Designing an antibody Fv against NADPH-dependent 7-cyano-7-deazaguanine reductase

A phenylalanine ends the target chain, offering an aromatic ring in a site otherwise rich in charged side chains. The target is NADPH-dependent 7-cyano-7-deazaguanine reductase from Sulfurovum sp., and the binder is an antibody Fv. Every structure and outcome here is computed, and none has been measured.

Target sequence: MKYGEKEIQEFDINAEENFWPNEHEKNYTINIELPEFMCLCPRSGYPDFAIMKLSYVPDKKVIELKALKLYINSFMYRHISHENSANEIFDALYSQLEPKSMKLIADFNPRGNVHTVIEIDSETF

Starting design: VH: QVQLVQSGAEVKKPGASVKVSCKAFGYPFKYVRIHWVRQAPGQGLEWVGWILPINGKTNYAQKFQGRVTMTRDTSISTAYMELSRLRSDDTAVYYCARDRKRDRKLDIWGQGTMVTVSS VL: DIQMTQSPSSVSASVGDRVTIACRASESVRNYLNWYQQRPGKAPQLLIYAADNLQSGVPSRFSGSGSGTDFTLTINSLQPEDFATYYCQQMYEDPSTFGGGTKLEIK

Computed backbone of the complex, before any changes:
């Protein structure tokens, strides 16, 4: 279980190879679903699972999918709340992509009769 | 309700530096670029550069490379422009203005800050 | 860098007149062209964005047209408050650049 832990801990979303140039002038939306997000509850350490849905209209950059998966997987050892994980992911991706618009939906598995869905949409800013 | 409020007028000698502030109200500051534009007395508008507050990334007009530094403090929703090694032709009103990337327009402007450089 | 050339540099007109102001880019800026009005002693105010979109709160007597390299601002039925300086600006690429301005004066 130690295999790959160093690569996850040292992952830099900001590295140039994590992005491609957008070659298209028209506006179009990229929709990506990452159905296996996991983080740890900050109080209990119990796993929290979510489906992450990312939508963005690119400007000059698009994210490489392997890089996105590695970044999302870096949260599986993190003690972090639902709200903080969604906001951290949004801000990191927004900062790097510099998109025309972006939306993140974090749809967490229900626990104790509570279903939390967090929506962050740059269009509502 | 959305507005940009700038610091007051400055009088400087040649060779000094000036730092102008621009405080944002009524919108999520860190996600929106701030441009700086100057206007010498009786002259047109001249673009200085922009900053994106979330990451601090900047882009400057070539004319100002090496003399201008744009920074921000997201905790107080404030952008800054510092211009060093001032000379008399830097005398101008300096404006900040916001740019929502999707629209590519400067829809809200600060009131302007007069910087006078005189010996 | 994309140079923006405005013409005329000044124009005299009377209340009620129709005025057109031209802006030419040295290379295509597609529709990323804005128009601003600046009254003496005031910050510029956005009138038109993306070549032909009227900014909220701007009177309908203002209109914009054009694409690529050639753009026009039209003011129909001038009012006393319209005597100001007008600037075009491209925001297609950095560095963003402004036209030299057109001063609209009362005749």
């Amino acid at each position: 279980m130690k295999y790959g832990e160093k690569e996850i801990q040292e992952f830099d979303i900001n590295a140039e190879e994590n992005f491609w140039p957008n070659e298209h002038e028209k506006n179009y939306t990229i929709n990506i679903e990452l159905p296996e997000f996991m983080c740890l509850c900050p109080r209990s350490g119990y796993p929290d699972f979510a489906i992450m849905k990312l939508s963005y209209v690119p400007d000059k950059k698009v994210i490489e999918l392997k890089a996105l998966k590695l970044y999302i997987n870096s949260f599986m050892y993190r003690h972090i709340s639902h709200e903080n994980s969604a906001n951290e992911i949004f801000d990191a991706l927004y900062s790097q992509l510099e998109p025309k618009s972006m939306k993140l939906i974090a749809d967490f598995n229900p626990r104790g009769n509570v279903h939390t869905v967090i929506e962050i949409d740059s269009e509502t800013f | 309700q959305v507005q940009l409020v700038q610091s007051g007028a400055e009088v400087k000698k040649p060779g000094a530096s000036v730092k102008v502030s621009c405080k944002a109200f009524g919108y999520p500051f860190k996600y929106v670029r701030i441009h700086w534009v100057r206007q010498a007395p009786g002259q047109g508008l001249e673009w200085v550069g922009w900053i994106l507050p979330i990451n601090g990334k900047t882009n400057y007009a070539q004319k100002f490379q090496g003399r201008v530094t744009m920074t921000r403090d997201t905790s107080i929703s404030t952008a800054y422009m510092e211009l060093s090694r001032l000379r008399s032709d830097d005398t101008a009103v300096y404006y900040c203005a916001r740019d929502r990337k999707r629209d590519r327009k400067l829809d809200i402007w600060g009131q302007g800050t007069m910087v006078t450089v005189s010996s | 860098d994309i140079q923006m050339t405005q013409s005329p540099s000044s124009v005299s007109a009377s209340v009620g007149d129709r005025v057109t102001i031209a802006c030419r880019a040295s290379e295509s800026v597609r529709n990323y062209l804005n128009w601003y009005q600046q009254r003496p002693g005031k910050a510029p105010q956005l009138l038109i964005y993306a070549a032909d979109n009227l900014q909220s709160g701007v009177p309908s007597r203002f209109s914009g047209s054009g694409s690529g390299t050639d753009f026009t601002l039209t003011i129909n039925s001038l009012q006393p408050e319209d005597f100001a300086t007008y600037y075009c600006q491209q925001m297609y690429e950095d560095p963003s650049t402004f036209g030299g301005g057109t001063k609209l004066e009362i005749k």

Numbering runs sequentially along each chain and follows no antibody scheme. At the start, heavy P28 and Y31 rest on that phenylalanine, target F125, while binder lysines and arginines pair with target E25, D59, D91, E98 and E123. Each candidate is made from the best design so far, the working design, and compared with it.

Problem. What does light Y92R do in CDR-L3?

Solution. It is predicted to strengthen binding. The tyrosine only grazes target E25, whereas arginine forms a salt bridge with it, so a positive charge plausibly suits this acidic spot. The mutation enters the working design.

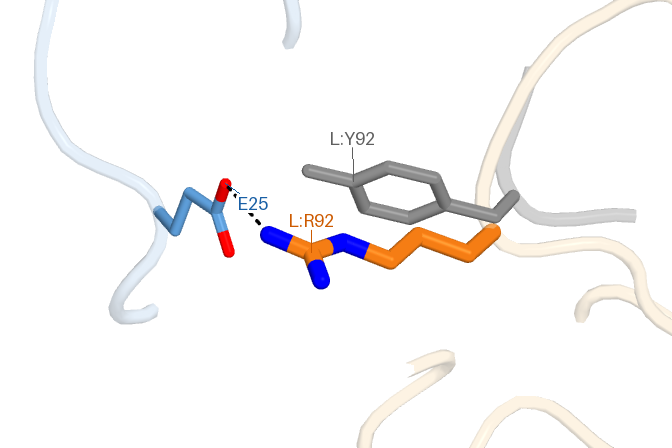
Light Y92R beside target E25, with the old side chain gray, the new one orange and the target blue. Here and below, any dashes link polar atoms that lie close in one sampled model; the text follows the consensus of the predictions, so the two can differ.

Problem. How does heavy P28V fare in CDR-H1?

Solution. It ranks worse, and proline stays. Either residue lies against target F125, but CDR-H3 contacts shift, and heavy K101 gives up its salt bridge with target D59 to meet target S122. Proline's rigid ring may help set the position of the loops.

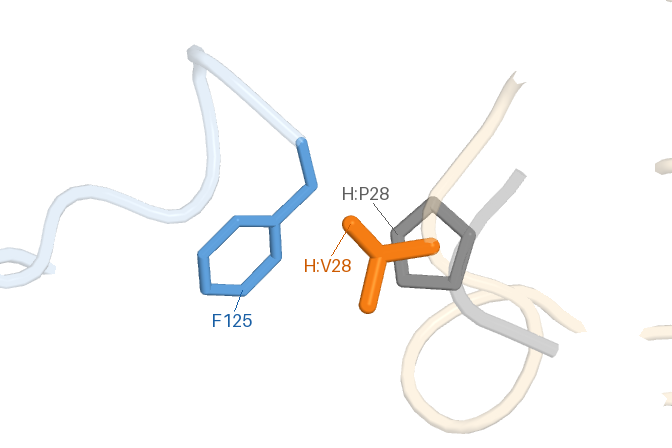
Heavy P28V beside target F125.

Problem. What follows from heavy R33K+L52F, in CDR-H1 and CDR-H2?

Solution. Predicted binding is improved, and both mutations are kept. Lysine preserves the salt bridge with target E98. Where leucine touched only E98, phenylalanine also covers Y94 and S95 on the target helix. Elsewhere, light Y32 gains a hydrogen bond to target K100, and light R92 loses its salt bridge. The broader packing is a likely explanation, but this candidate cannot separate the mutations.

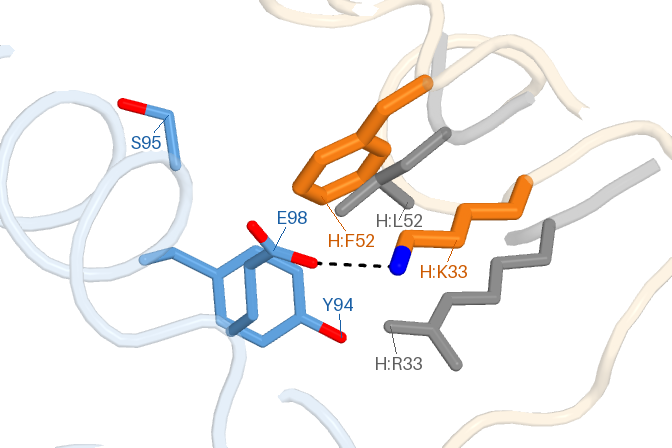
Heavy R33K+L52F with target Y94, S95 and E98.

Problem. What happens with heavy Y31V in CDR-H1?

Solution. The change is predicted to be severely damaging and is discarded. Tyrosine nestles among target F90, D91, Y94 and F125 and hydrogen bonds to D91, while valine reaches only Y94 and F125. The short branched side chain probably cannot fill this largely aromatic patch.

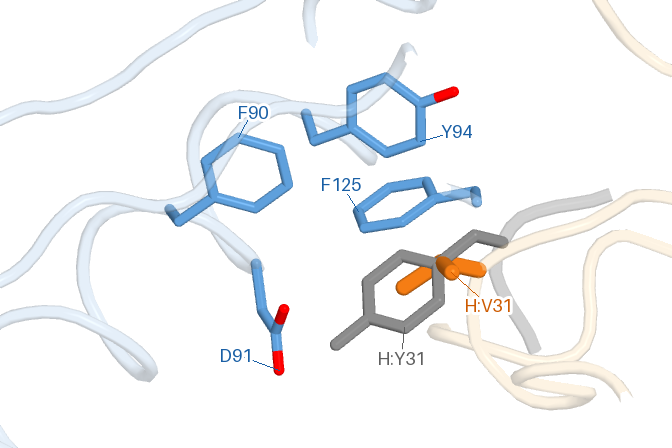
Heavy Y31V with target F90, D91, Y94 and F125.

Problem. Where does heavy N55S+K101R, in CDR-H2 and CDR-H3, leave the design?

Solution. Predicted binding is essentially unchanged, and the working design stands. Serine merely brushes target S95, against which asparagine packed. Arginine keeps lysine's salt bridge with target D59 and moves its packing from target D59 and E98 to P99, but it approaches the like charge of target K60.

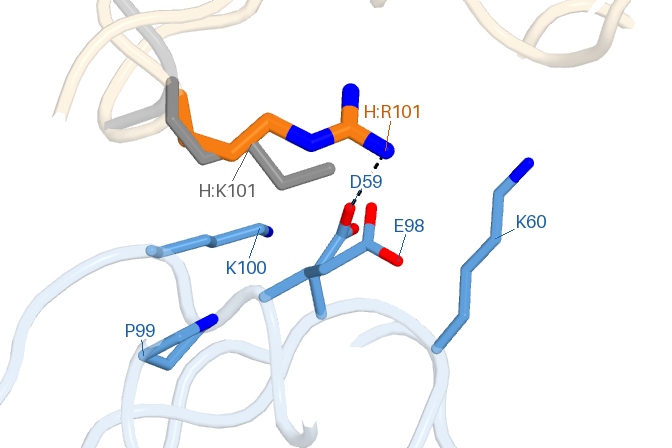
Heavy K101R with target D59, K60, E98, P99 and K100.

Problem. What about heavy N55S alone?

Solution. It is predicted to be tolerated, without a gain, and is not kept. Contact with target S95 fades again, suggesting that this packing contributes little.

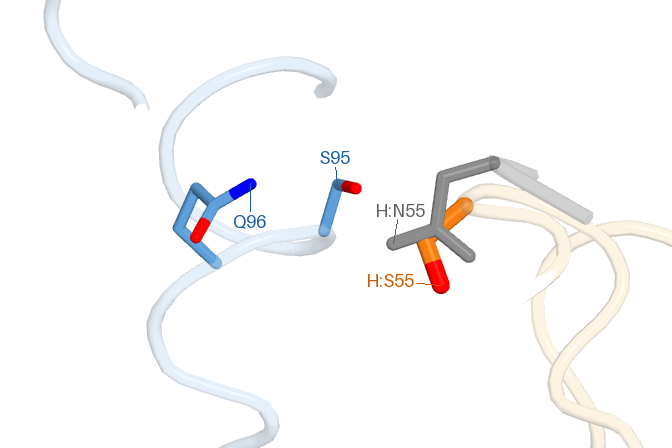
Heavy N55S beside target S95 and Q96.

Problem. What comes of heavy R102I in CDR-H3 + the reversion light R92Y?

Solution. The pair is predicted to weaken binding and is dropped. Isoleucine leans on target K100, whereas arginine formed a salt bridge with target E123. Light R92 had no stable contact, and the restored tyrosine makes a backbone hydrogen bond with target K60. Either mutation could be responsible.

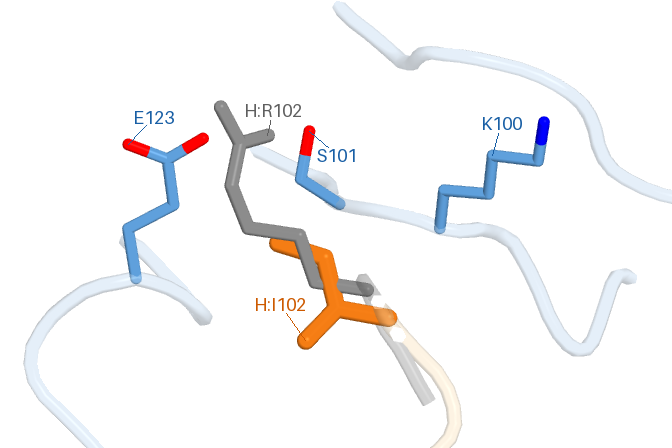
Heavy R102I with target K100, S101 and E123.

Problem. How does heavy R102W compare with the working design?

Solution. Predicted binding is reduced, so arginine remains. Tryptophan lies against target V57, K100 and S101 instead of pairing with E123, and light Y32 loses its hydrogen bond to target K100. A bulky hydrophobic group may be a poor match for these mostly polar surroundings.

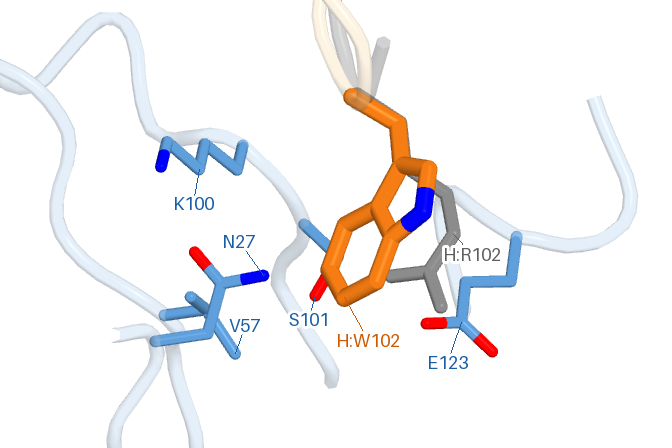
Heavy R102W with target V57, K100, S101 and E123.

Problem. What is the effect of heavy D99L+K101N in CDR-H3?

Solution. The pair is predicted to be advantageous and joins the working design. Asparagine trades lysine's salt bridge with target D59 for hydrogen bonds to the backbone of target E98 and P99, and heavy R100 regains a hydrogen bond to the backbone of target F125. Heavy position 99 has no lasting target contact before or after. The amide may suit the exposed backbone, or leucine may reshape the loop, and neither can be credited alone.

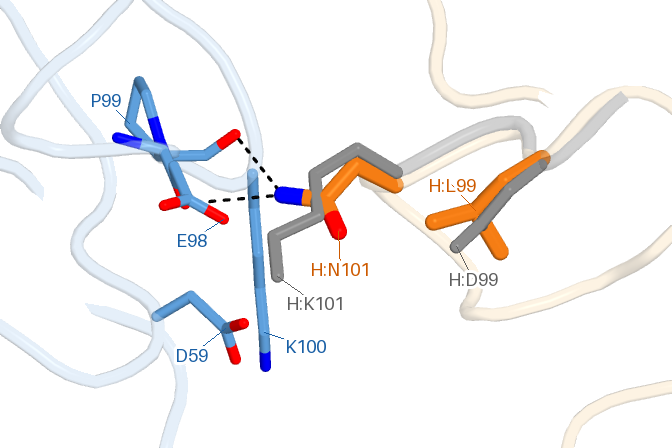
Heavy D99L+K101N with target D59, E98, P99 and K100.

Problem. What does heavy R102N do?

Solution. It ranks about the same and is not adopted. The salt bridge with target E123 gives way to packing against target K100. That bridge therefore looks dispensable, and the earlier tryptophan result may owe more to bulk or hydrophobicity than to lost charge.

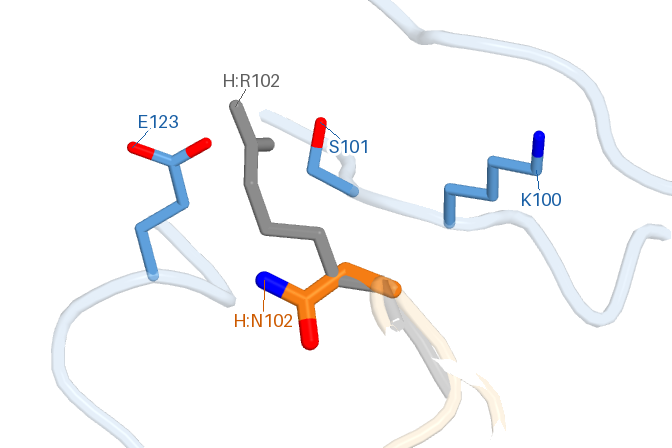
Heavy R102N with target K100, S101 and E123.

Problem. How does CDR-H3 respond to heavy R100Y?

Solution. The mutation is predicted to be tolerated, and the working design stays as it is. Tyrosine finds no stable partner, so arginine's hydrogen bond to the backbone of target F125 disappears, apparently at little cost.

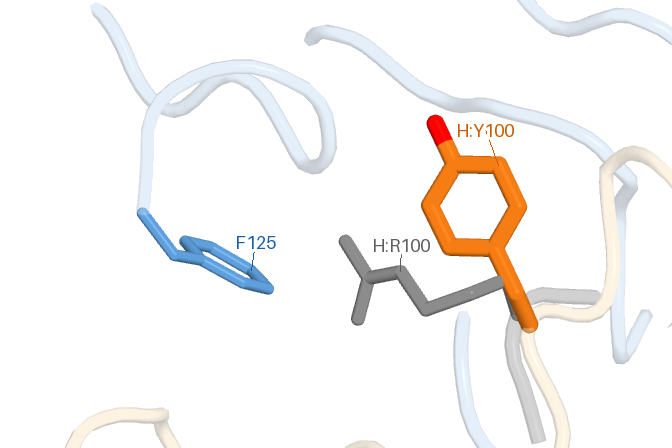
Heavy R100Y near target F125.

Problem. What results from heavy K33Y+N101R?

Solution. This candidate ranks worse and is set aside. Tyrosine scarcely reaches target E98, with which lysine formed a salt bridge. Arginine retains asparagine's hydrogen bonds to the target backbone and pairs with target D59, but heavy R104 loses its own bridge there. Removing the charge beside target E98 is a plausible cause, though it is not isolated.

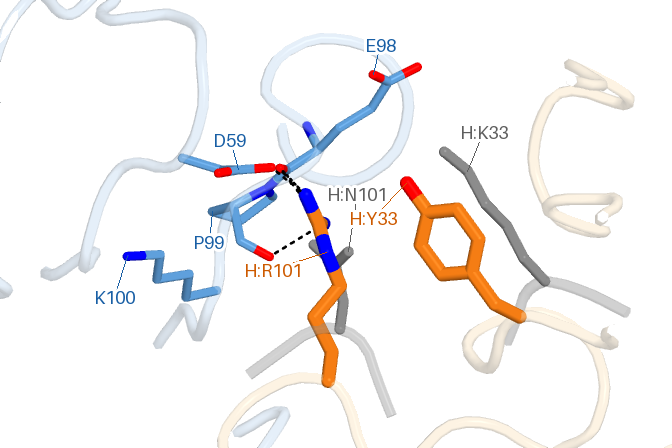
Heavy K33Y+N101R with target D59, E98, P99 and K100.

Problem. How does heavy F52L+R102I fare?

Solution. It is predicted to be damaging, and neither mutation is kept. Leucine touches target E98 but loses the ring's contact with Y94 and S95. Isoleucine exchanges the bridge to target E123 for packing against target V57. Heavy K33 and N101 also lose their bonds to target E98, so the harm may have several sources.

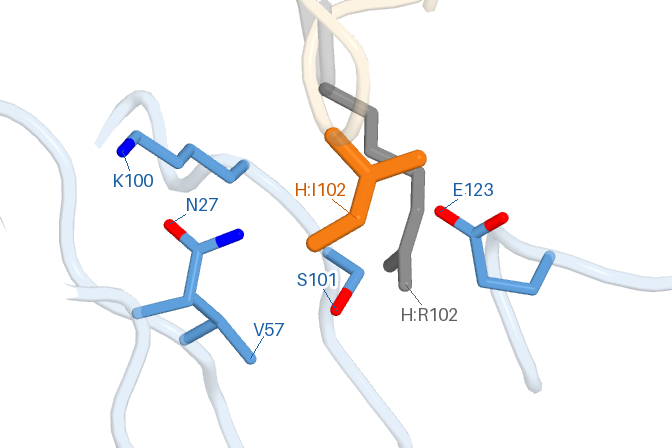
Heavy R102I with target V57, K100, S101 and E123.

Problem. And what of heavy F52L+R100Y?

Solution. Predicted binding is greatly reduced, and the pair is rejected. Packing against target Y94 and S95 goes, as does the hydrogen bond to target F125. Since heavy R100Y alone was tolerated, the comparison points to the loss of heavy F52, perhaps aggravated by the second mutation. The contacts do not explain why this drop exceeds the previous one.

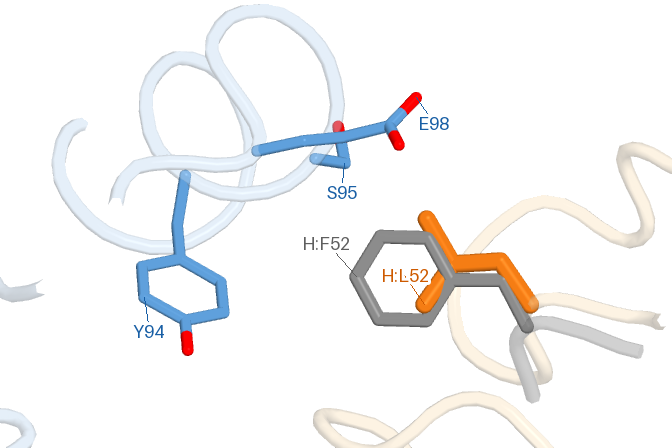
Heavy F52L with target Y94, S95 and E98.

Problem. What happens with heavy N55L+N101Q?

Solution. Predicted binding holds about level, and the pair is not carried forward. Leucine settles against target S95, which asparagine only skimmed. Glutamine replaces the backbone hydrogen bonds with a bond to target D59 and packing against target E98. Heavy Y31 loses touch with target F90 and D91, so either the new contacts compensate or its ring matters mainly at target Y94 and F125.

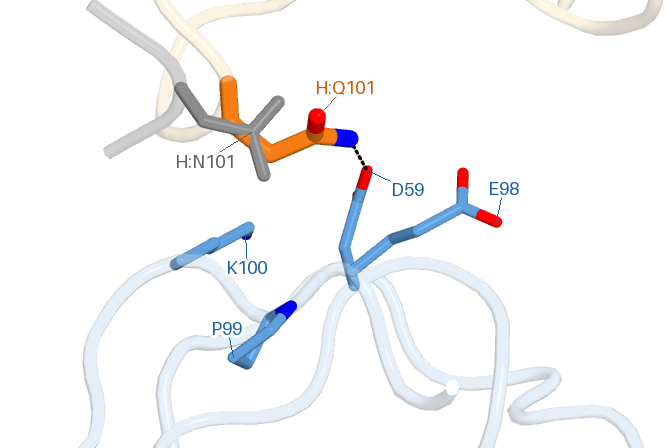
Heavy N101Q with target D59, E98, P99 and K100.

Problem. What does heavy K33R+F52S bring?

Solution. It is predicted to weaken binding and is discarded. Arginine maintains the salt bridge with target E98, but serine makes none of phenylalanine's contacts. New hydrogen bonds from heavy N55 to target S95 do not offset the change, and the missing ring is the likelier cause.

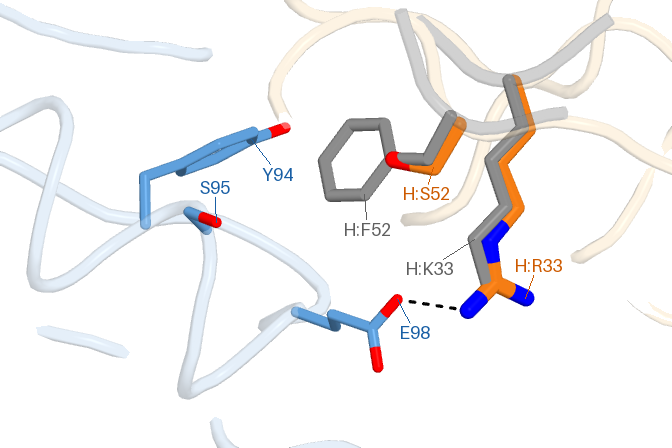
Heavy K33R+F52S with target Y94, S95 and E98.

The best design overall carries light Y92R and heavy R33K+L52F+D99L+K101N. It ranks far better than the start, and its interface is predicted with confidence.

Final design: VH: QVQLVQSGAEVKKPGASVKVSCKAFGYPFKYVKIHWVRQAPGQGLEWVGWIFPINGKTNYAQKFQGRVTMTRDTSISTAYMELSRLRSDDTAVYYCARLRNRDRKLDIWGQGTMVTVSS VL: DIQMTQSPSSVSASVGDRVTIACRASESVRNYLNWYQQRPGKAPQLLIYAADNLQSGVPSRFSGSGSGTDFTLTINSLQPEDFATYYCQQMREDPSTFGGGTKLEIK

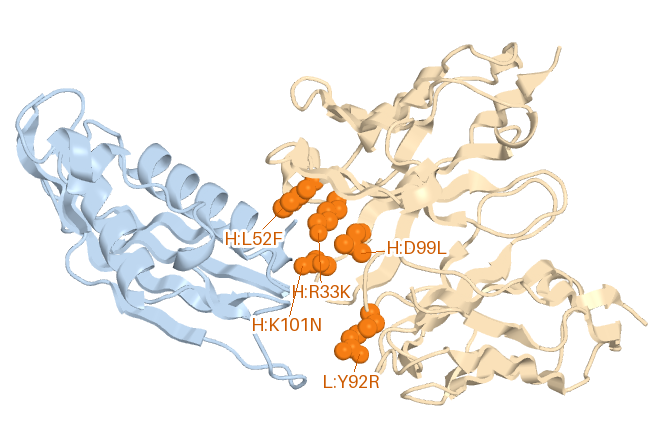
The final complex, with the target pale blue, the binder pale orange and side chains that differ from the start as orange spheres.

What, then, does this target want from a binder? Above all, the predictions favor aromatic rings against its helix: tyrosine at heavy 31 among target F90, D91, Y94 and the terminal F125, and phenylalanine at heavy 52 across target Y94, S95 and the adjoining E98. Every candidate that shrinks either ring to a smaller side chain ranks worse.

Around these rings, the favored design sets positive charges against the target's acids, with heavy K33 and K57 at target E98, heavy K30 at target D91, heavy R104 at target D59 and light R30 at target E25. Arginine is also favored at light 92, although its salt bridge comes and goes. In CDR-H3, the preferred combination is leucine at heavy 99 with an amide at heavy 101 facing the target loop.

Heavy 55 accepts varied side chains, and heavy 100 accepts tyrosine while heavy F52 is present. The predictions favor keeping proline at heavy 28 and a polar residue at heavy 102, and avoiding hydrophobic replacements at heavy 102 or, more tentatively, loss of the positive charge at heavy 33.